# Side-chain swaps in a minibinder against bacterial phosphotriesterase

Target, bacterial phosphotriesterase: MPMSNFKFWGWDKKPRTMLRFVKPGDIFCFRLDEGKYAFGRIISKIITGHVAEIFEFVSSTPNITEDIINKSKRAISPIVIDTYGLFDKKGYPDSEWRVIGHHNEYIPEGVEDIYFTYWVGNSCKKVDVFDNEIPISEHESILYIRLTPHSDYHIKLLLNDVI

Starting minibinder: MSKRSAREMLEEFKERGKELKDSGDEEDLKIVEELLELFEDFLNGKIDEEEMFKGFSKLFRKTRDEEVLEFAYSLFELMVDFIRERRRRQ

Modelled complex:
């Protein structure tokens, strides 16, 4: 008999999650500006924050199911998110982002070609989802989104006209 | 290949910050000053990596001015490079 690898506790039970407790496989939910909810999963932790994927699925309620997660496509390529500012109590006077579940024994898939770039002077580098960095040329760097962790505002800009 | 220290790069960022201050939104000027102070405190050992990351997170949320955010992101990248270089030497 198959057992679910997912646990869901919902929107109300954990209104904040301290930075040190956010981990790969966490399922999160956030309120879009238009009174709708979007959803994502933490893929990994790197030096600047957490790498996350955001699903195309949008709902009028802060609820998602294992089946929807397994069938959902990414709305955008995975990004680094500002976990402290999004989920921790100190960063959320009007808490709109919450961890609502967890994918047990989670193994990231479709991540081998995902990189983030950063520059210091003439030095340009790419960083994979497991925090390994490789020097790259400026020409190659235009292929990747920035390593800098994204805030609620910038994430919503990236999602504009996508979901 | 010329390599500049984190402190030399910080001084360069202080000059860039002055140019932003000349364009003049007082709240954004304060954010620029706080970002520079935060990184300098980190370089001086007054705060650790976690405190520095949390401080940047708080300041990133206070502005929507694209030039200030670009300044903040560039300074953040300098900090990341500094931390990675320190870890390699240890």
């Amino acid at each position: 008999m198959p057992m679910s690898n997912f646990k869901f506790w919902g929107w109300d039970k954990k209104p904040r999650t301290m930075l040190r407790f956010v981990k790969p496989g966490d399922i999160f939910c956030f309120r879009l500006d238009e009174g709708k909810y979007a959803f994502g999963r933490i893929i990994s932790k790197i030096i600047t924050g957490h790498v996350a994927e955001i699903f195309e699925f949008v709902s009028s309620t802060p609820n998602i199911t294992e089946d929807i997660i397994n069938k959902s496509k990414r709305a955008i390529s995975p990004i680094v998110i500002d976990t402290y500012g999004l989920f921790d109590k100190k960063g959320y006077p009007d808490s709109e982002w919450r961890v609502i579940g967890h994918h047990n024994e989670y193994i990231p898939e479709g991540v081998e070609d995902i990189y983030f770039t950063y520059w210091v002077g003439n030095s340009c580098k790419k960083v994979d989802v497991f925090d390994n960095e490789i020097p790259i040329s400026e020409h190659e760097s235009i292929l990747y989104i920035r390593l800098t962790p994204h805030s609620d505002y910038h994430i919503k800009l990236l999602l504009n006209d996508v979901i | 290949m010329s390599k500049r220290s984190a402190r030399e790069m910080l001084e360069e960022f202080k000059e860039r910050g002055k140019e932003l201050k000349d364009s003049g939104d007082e709240e954004d000027l304060k954010i620029v000053e706080e970002l520079l102070e935060l990184f300098e405190d980190f370089l001086n050992g007054k705060i650790d990596e976690e405190e520095m990351f949390k401080g940047f997170s708080k300041l990133f949320r206070k502005t929507r001015d694209e030039e200030v955010l670009e300044f903040a992101y560039s300074l953040f990248e300098l900090m990341v490079d500094f931390i990675r270089e320190r870890r390699r030497r240890q």

All structures and outcomes were computed by a predictive model, and none was measured.

## Ser57 to Leu and Arg64 to Asn

This variant was predicted to bind far worse than its parent, the starting design. Leu57, in binder helix 3, packed against target Asp82 and Pro149 but could not replace serine's hydrogen bond to Asp82. In the following loop, the shorter Asn64 hardly reached target Tyr153, where arginine had rested.

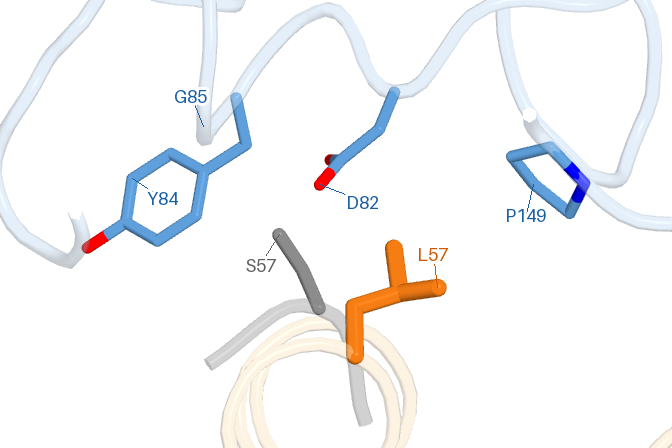
Ser57 to Leu near target Asp82 and Pro149, with the old side chain gray, the new one orange and target residues blue. Throughout, dashed lines are the polar contacts of just the one model drawn; the description keeps to bonds found in a majority of the models.

## Phe60 to Leu, Arg64 to Ser and Arg87 to Tyr

These swaps produced a much weaker binder in the model. In helix 3, Leu60 only grazed target Pro149, which the larger phenylalanine had covered. Ser64 still met target Tyr153, and Tyr87 in helix 4 settled against target Ile47, but binder Arg84 lost its hydrogen bond to the target's Asp131 backbone.

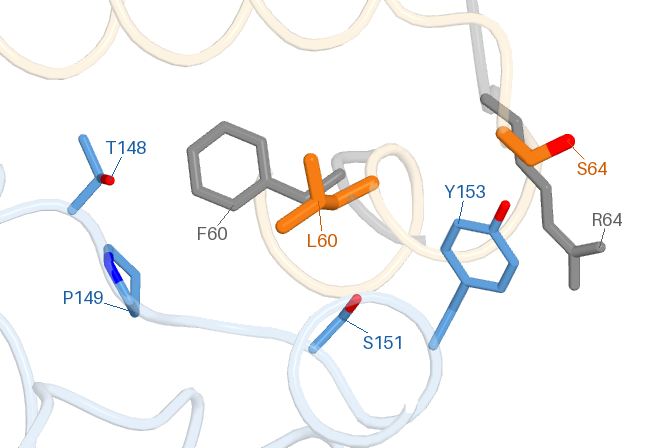
Phe60 to Leu and Arg64 to Ser near target Pro149 and Tyr153.

## Arg61 to Met and Arg88 to Asp

Together, these swaps impaired predicted binding. Met61, in helix 3, exchanged contact with target Gly85 for Lys89 and Tyr92. Asp88, in helix 4, removed a positive charge near target Lys125 but also the salt bridge to target Glu133, perhaps a poor trade.

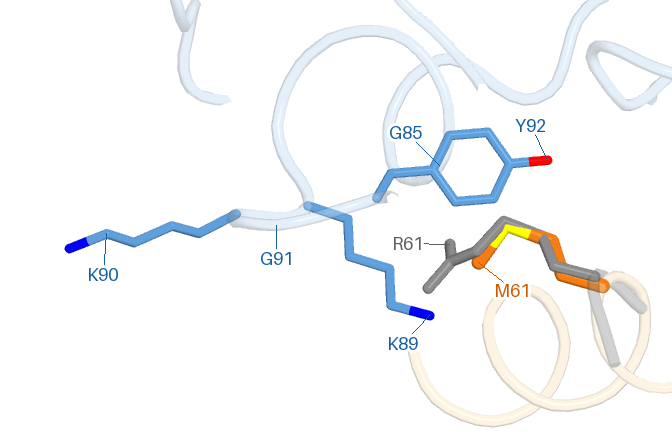
Arg61 to Met near target Gly85, Lys89 and Tyr92.

## Met9 to Tyr and Arg64 to Trp

The binder showed a loss in predicted affinity. Tyr9 brought helix 1 into fuller contact with target Val120, and Trp64 retained Tyr153 as its target partner. Binder Val80 slipped off target Thr48, but otherwise the contacts offered little explanation.

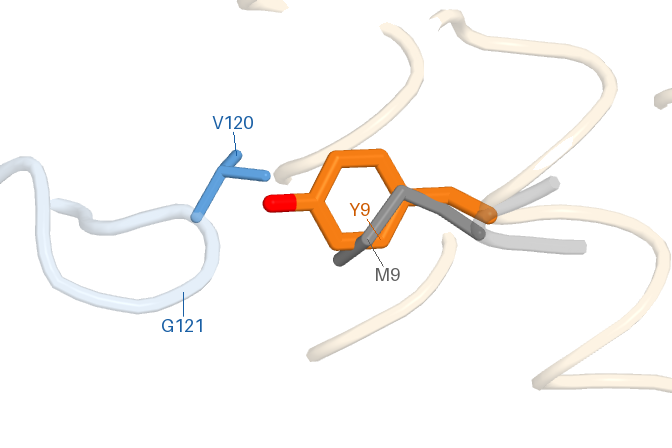
Met9 to Tyr near target Val120 and Gly121.

## Arg64 to His, Glu77 to Ala and Asp81 to Ala

This variant was predicted to be a better binder and became the parent. His64 stayed against target Tyr153. The helix 4 alanines gave up salt bridges to target Arg146 and Lys125, although Ala77 still met target Tyr118. Binder Met9 also gained packing against target Val120. Holding carboxylates beside the largely nonpolar Tyr118 and Val120 may have cost more in lost hydration than the bridges repaid, but no swap was tested alone.

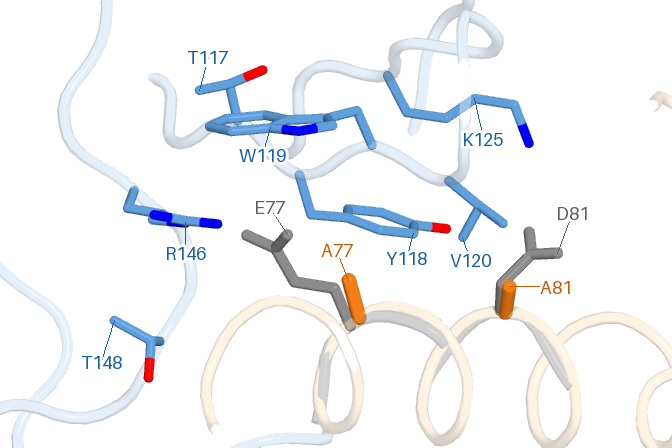
Glu77 to Ala and Asp81 to Ala near target Tyr118, Val120, Lys125 and Arg146.

## Phe76 to Asp and Val80 to Ile

With these helix 4 swaps, modelled binding stayed close to that of the parent, which was retained. Asp76 largely abandoned phenylalanine's packing against target Thr48, Thr148 and Pro149. The larger Ile80 may have compensated, reaching beyond target Tyr118 to Ile47, Thr48 and Leu147.

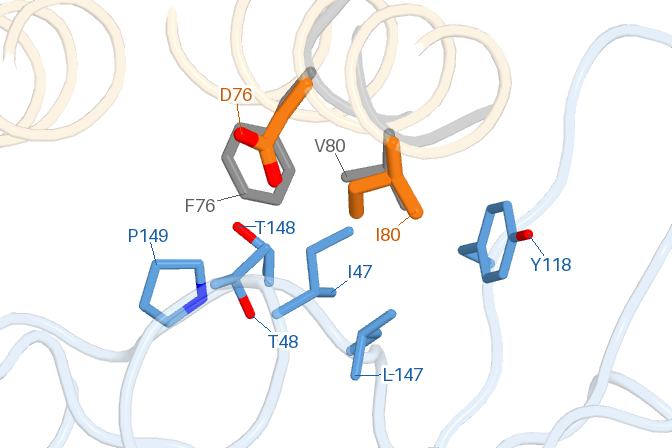
Phe76 to Asp and Val80 to Ile near target Ile47, Thr48, Tyr118 and Thr148.

## Lys54 to Arg, Lys58 to Pro and Tyr73 to Phe

This combination severely impaired predicted binding. Arg54 kept its contact with target Tyr84, and Phe73 in helix 4 still lay against target Arg146 and Thr148. Pro58 lost lysine's contact with Tyr84 and, lacking a backbone amide hydrogen, may have disturbed helix 3.

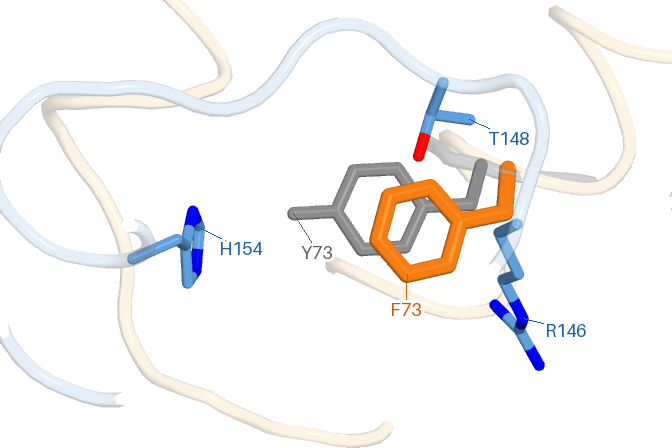
Tyr73 to Phe near target Arg146, Thr148 and His154.

## Tyr73 to Thr and Arg87 to Phe

Predicted affinity was roughly level with the parent's, and the swaps were not kept. The smaller Thr73 held target Arg146 but released Thr148, which binder Phe56 picked up. Phe87 replaced arginine against target Ile47. An aromatic ring at position 73 thus appeared dispensable.

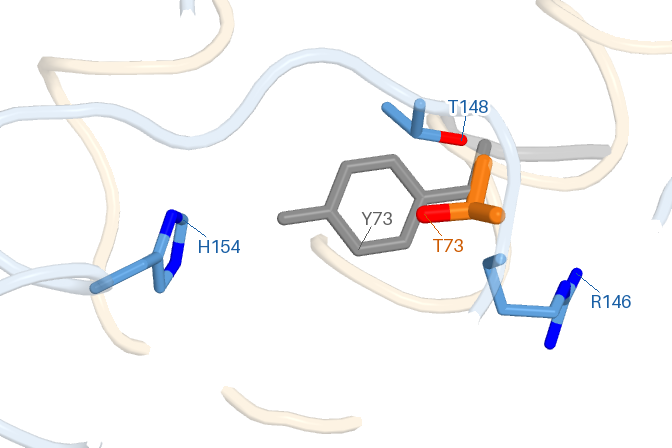
Tyr73 to Thr near target Arg146 and Thr148.

## His64 to Trp and Leu78 to Phe

This variant was computed to bind far worse than the parent. Trp64 still met target Tyr153, and Phe78 in helix 4, like leucine, only brushed target Val120. However, binder Met9 and Leu69 lost their respective contacts with target Val120 and His154, suggesting that the added bulk displaced neighbouring packing.

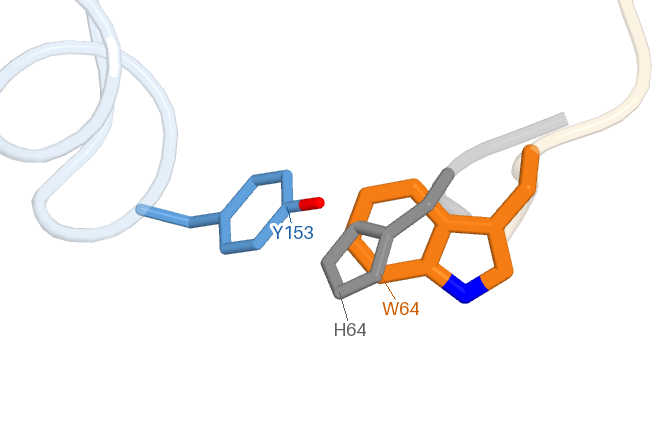
His64 to Trp beside target Tyr153.

## Lys54 to Val, Phe60 to Tyr and Phe76 to Ser

These swaps left modelled binding about the same, so the parent stood. Val54 remained against target Tyr84. Tyr60 kept an aromatic ring and added hydrogen bonds to target Asp82 and the Pro149 backbone. These possibly offset Ser76, which lost nearly all of phenylalanine's packing.

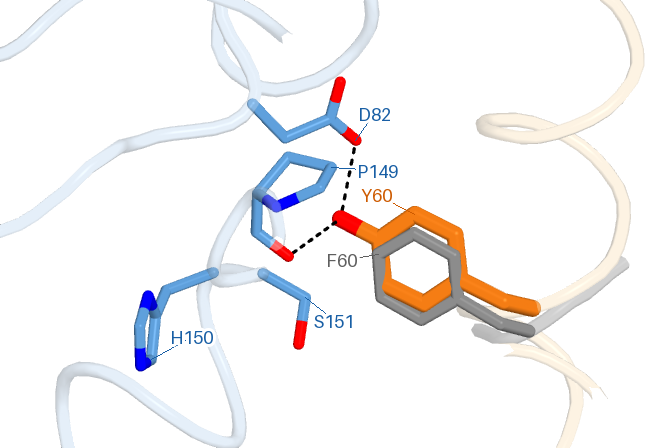
Phe60 to Tyr near target Asp82, Pro149 and Ser151.

## Ser57 to Asn, Phe76 to Met and Ala77 to Lys

These substitutions sharply impaired predicted binding. The model could not place the binder reliably, so the new contacts were unknown. Asn57 might have upset serine's hydrogen bond to target Asp82, or the long, positive Lys77 might have fitted poorly near target Tyr118 and Arg146.

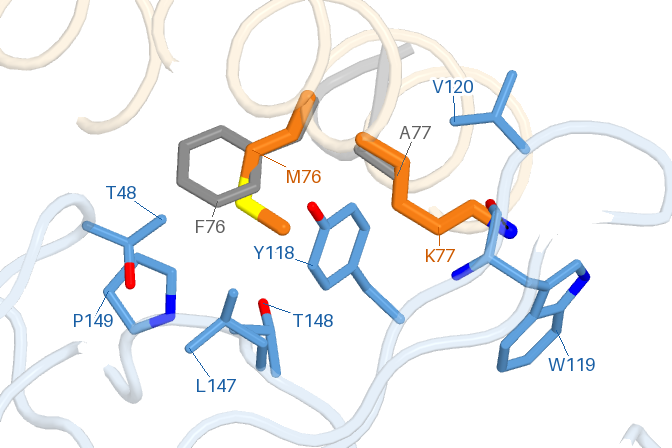
Phe76 to Met and Ala77 to Lys near target Thr48, Tyr118 and Thr148.

## Phe60 to Trp, Arg61 to His and Ala77 to Pro

The binder lost predicted affinity relative to the parent. Trp60 and His61 both hydrogen-bonded to target Asp82, but arginine's salt bridge to that residue and its hydrogen bond to the target's Gly91 backbone disappeared. Pro77 still met target Tyr118, although it may have strained helix 4.

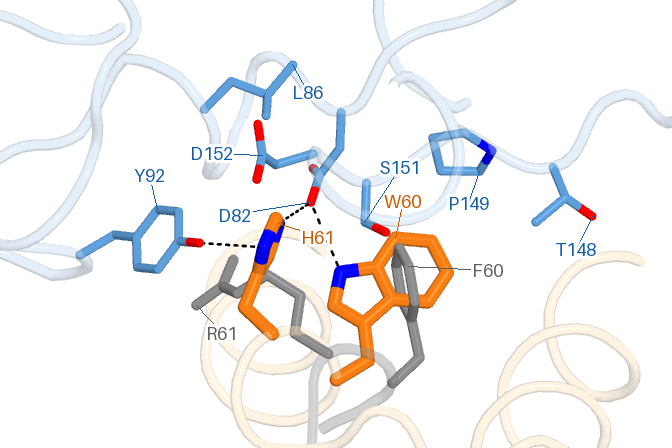
Phe60 to Trp and Arg61 to His near target Asp82, Tyr92 and Pro149.

## Arg61 to Ala and Tyr73 to Gln

This variant was predicted to bind better and replaced the parent. Ala61 surrendered arginine's polar contacts and rested against target Tyr92. Gln73 preserved packing on target Arg146 and Thr148, while its amide added a hydrogen bond to Thr148. Binder Phe56 gained contact with Thr148, and binder Phe60 and the Thr63 backbone engaged target His154. The smaller side chains may have allowed closer seating, though their separate contributions were unresolved.

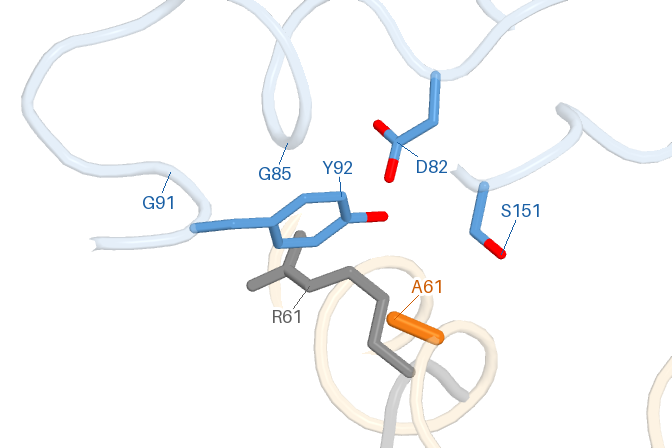
Arg61 to Ala near target Asp82, Gly91 and Tyr92.

## Lys18 to Ala, Ser57 to Leu and Ile83 to Val

These swaps gave a weaker binder in the model. Position 18 in helix 1 made no lasting target contact with either residue, and Val83 in helix 4 remained against target Ile47. Leu57 again sacrificed the hydrogen bond to target Asp82, plausibly leaving that carboxylate against a nonpolar group. Binder Arg84 also lost a hydrogen bond to target Tyr118.

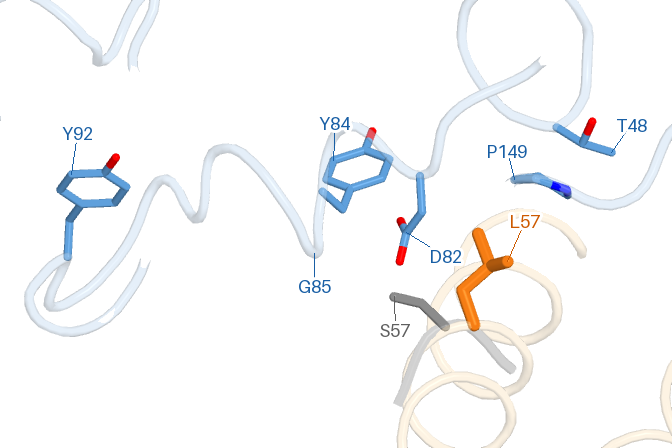
Ser57 to Leu near target Asp82, Tyr84 and Pro149.

## Phe60 to Leu, Thr63 to Ser and Ala77 to Ile

This set greatly impaired predicted binding. Leu60 moved from target Thr148 and His154 to Asp82, Pro149 and Ser151, and Ser63 in the loop lost the backbone hydrogen bond to His154. Ile77 reached beyond target Tyr118 to Leu147 and Thr148, while binder Phe56 and Phe76 both left Thr148, suggesting that the branched side chain crowded this patch.

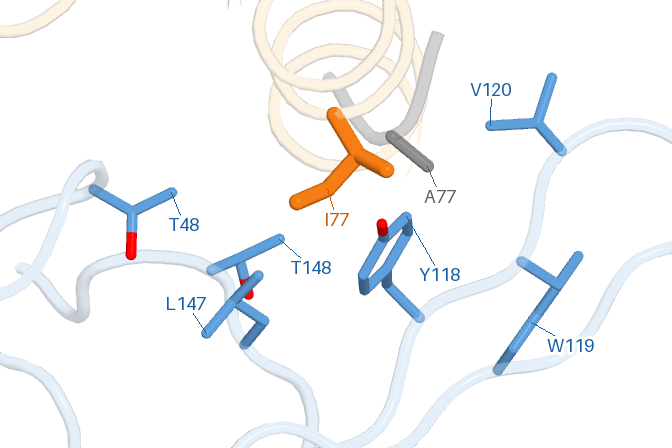
Ala77 to Ile near target Tyr118, Leu147 and Thr148.

## What the predictions favored against this target

The best design carried five swaps: Arg61 to Ala, Arg64 to His, Tyr73 to Gln, Glu77 to Ala and Asp81 to Ala. It was predicted to bind better than the starting design, with a confidently modelled interface.

Final minibinder: MSKRSAREMLEEFKERGKELKDSGDEEDLKIVEELLELFEDFLNGKIDEEEMFKGFSKLFAKTHDEEVLEFAQSLFALMVAFIRERRRRQ

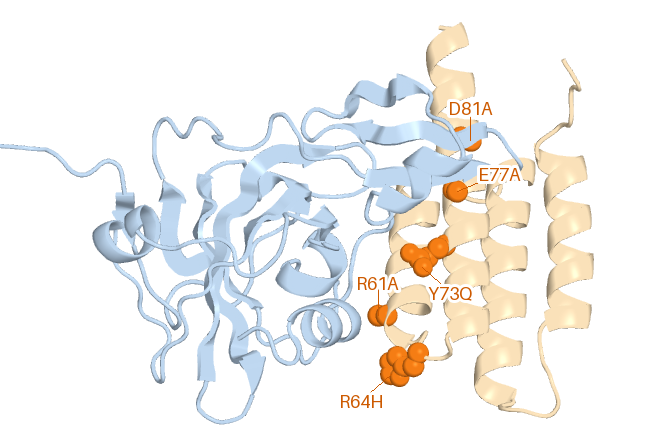
The final complex, with the target pale blue, the binder pale orange and the changed side chains as orange spheres.

Because swaps always came in groups, preferences at individual positions remained inferences. Along binder helix 3 and the following loop, the predictions favored serine at 57 to hydrogen-bond with target Asp82, phenylalanine or tyrosine at 60 near target Thr148 and Pro149, alanine at 61 against target Tyr92, and histidine at 64 against target Tyr153.

Along helix 4, they favored hydrogen-bonding glutamine at 73 and alanine rather than acids at 77 and 81. Nonpolar residues at 76, 80 and 83 covered target Thr48, Tyr118 and Ile47, although Phe76 could be replaced alongside other swaps. Salt bridges persisted from binder Glu70 to target Arg146, and from binder Arg84 and Arg88 to the target's acidic Asp131–Glu133 patch.

The predictions argued against leucine at 57 or 60, tryptophan at 64, bulky replacements for Ala77, and proline within either interface helix.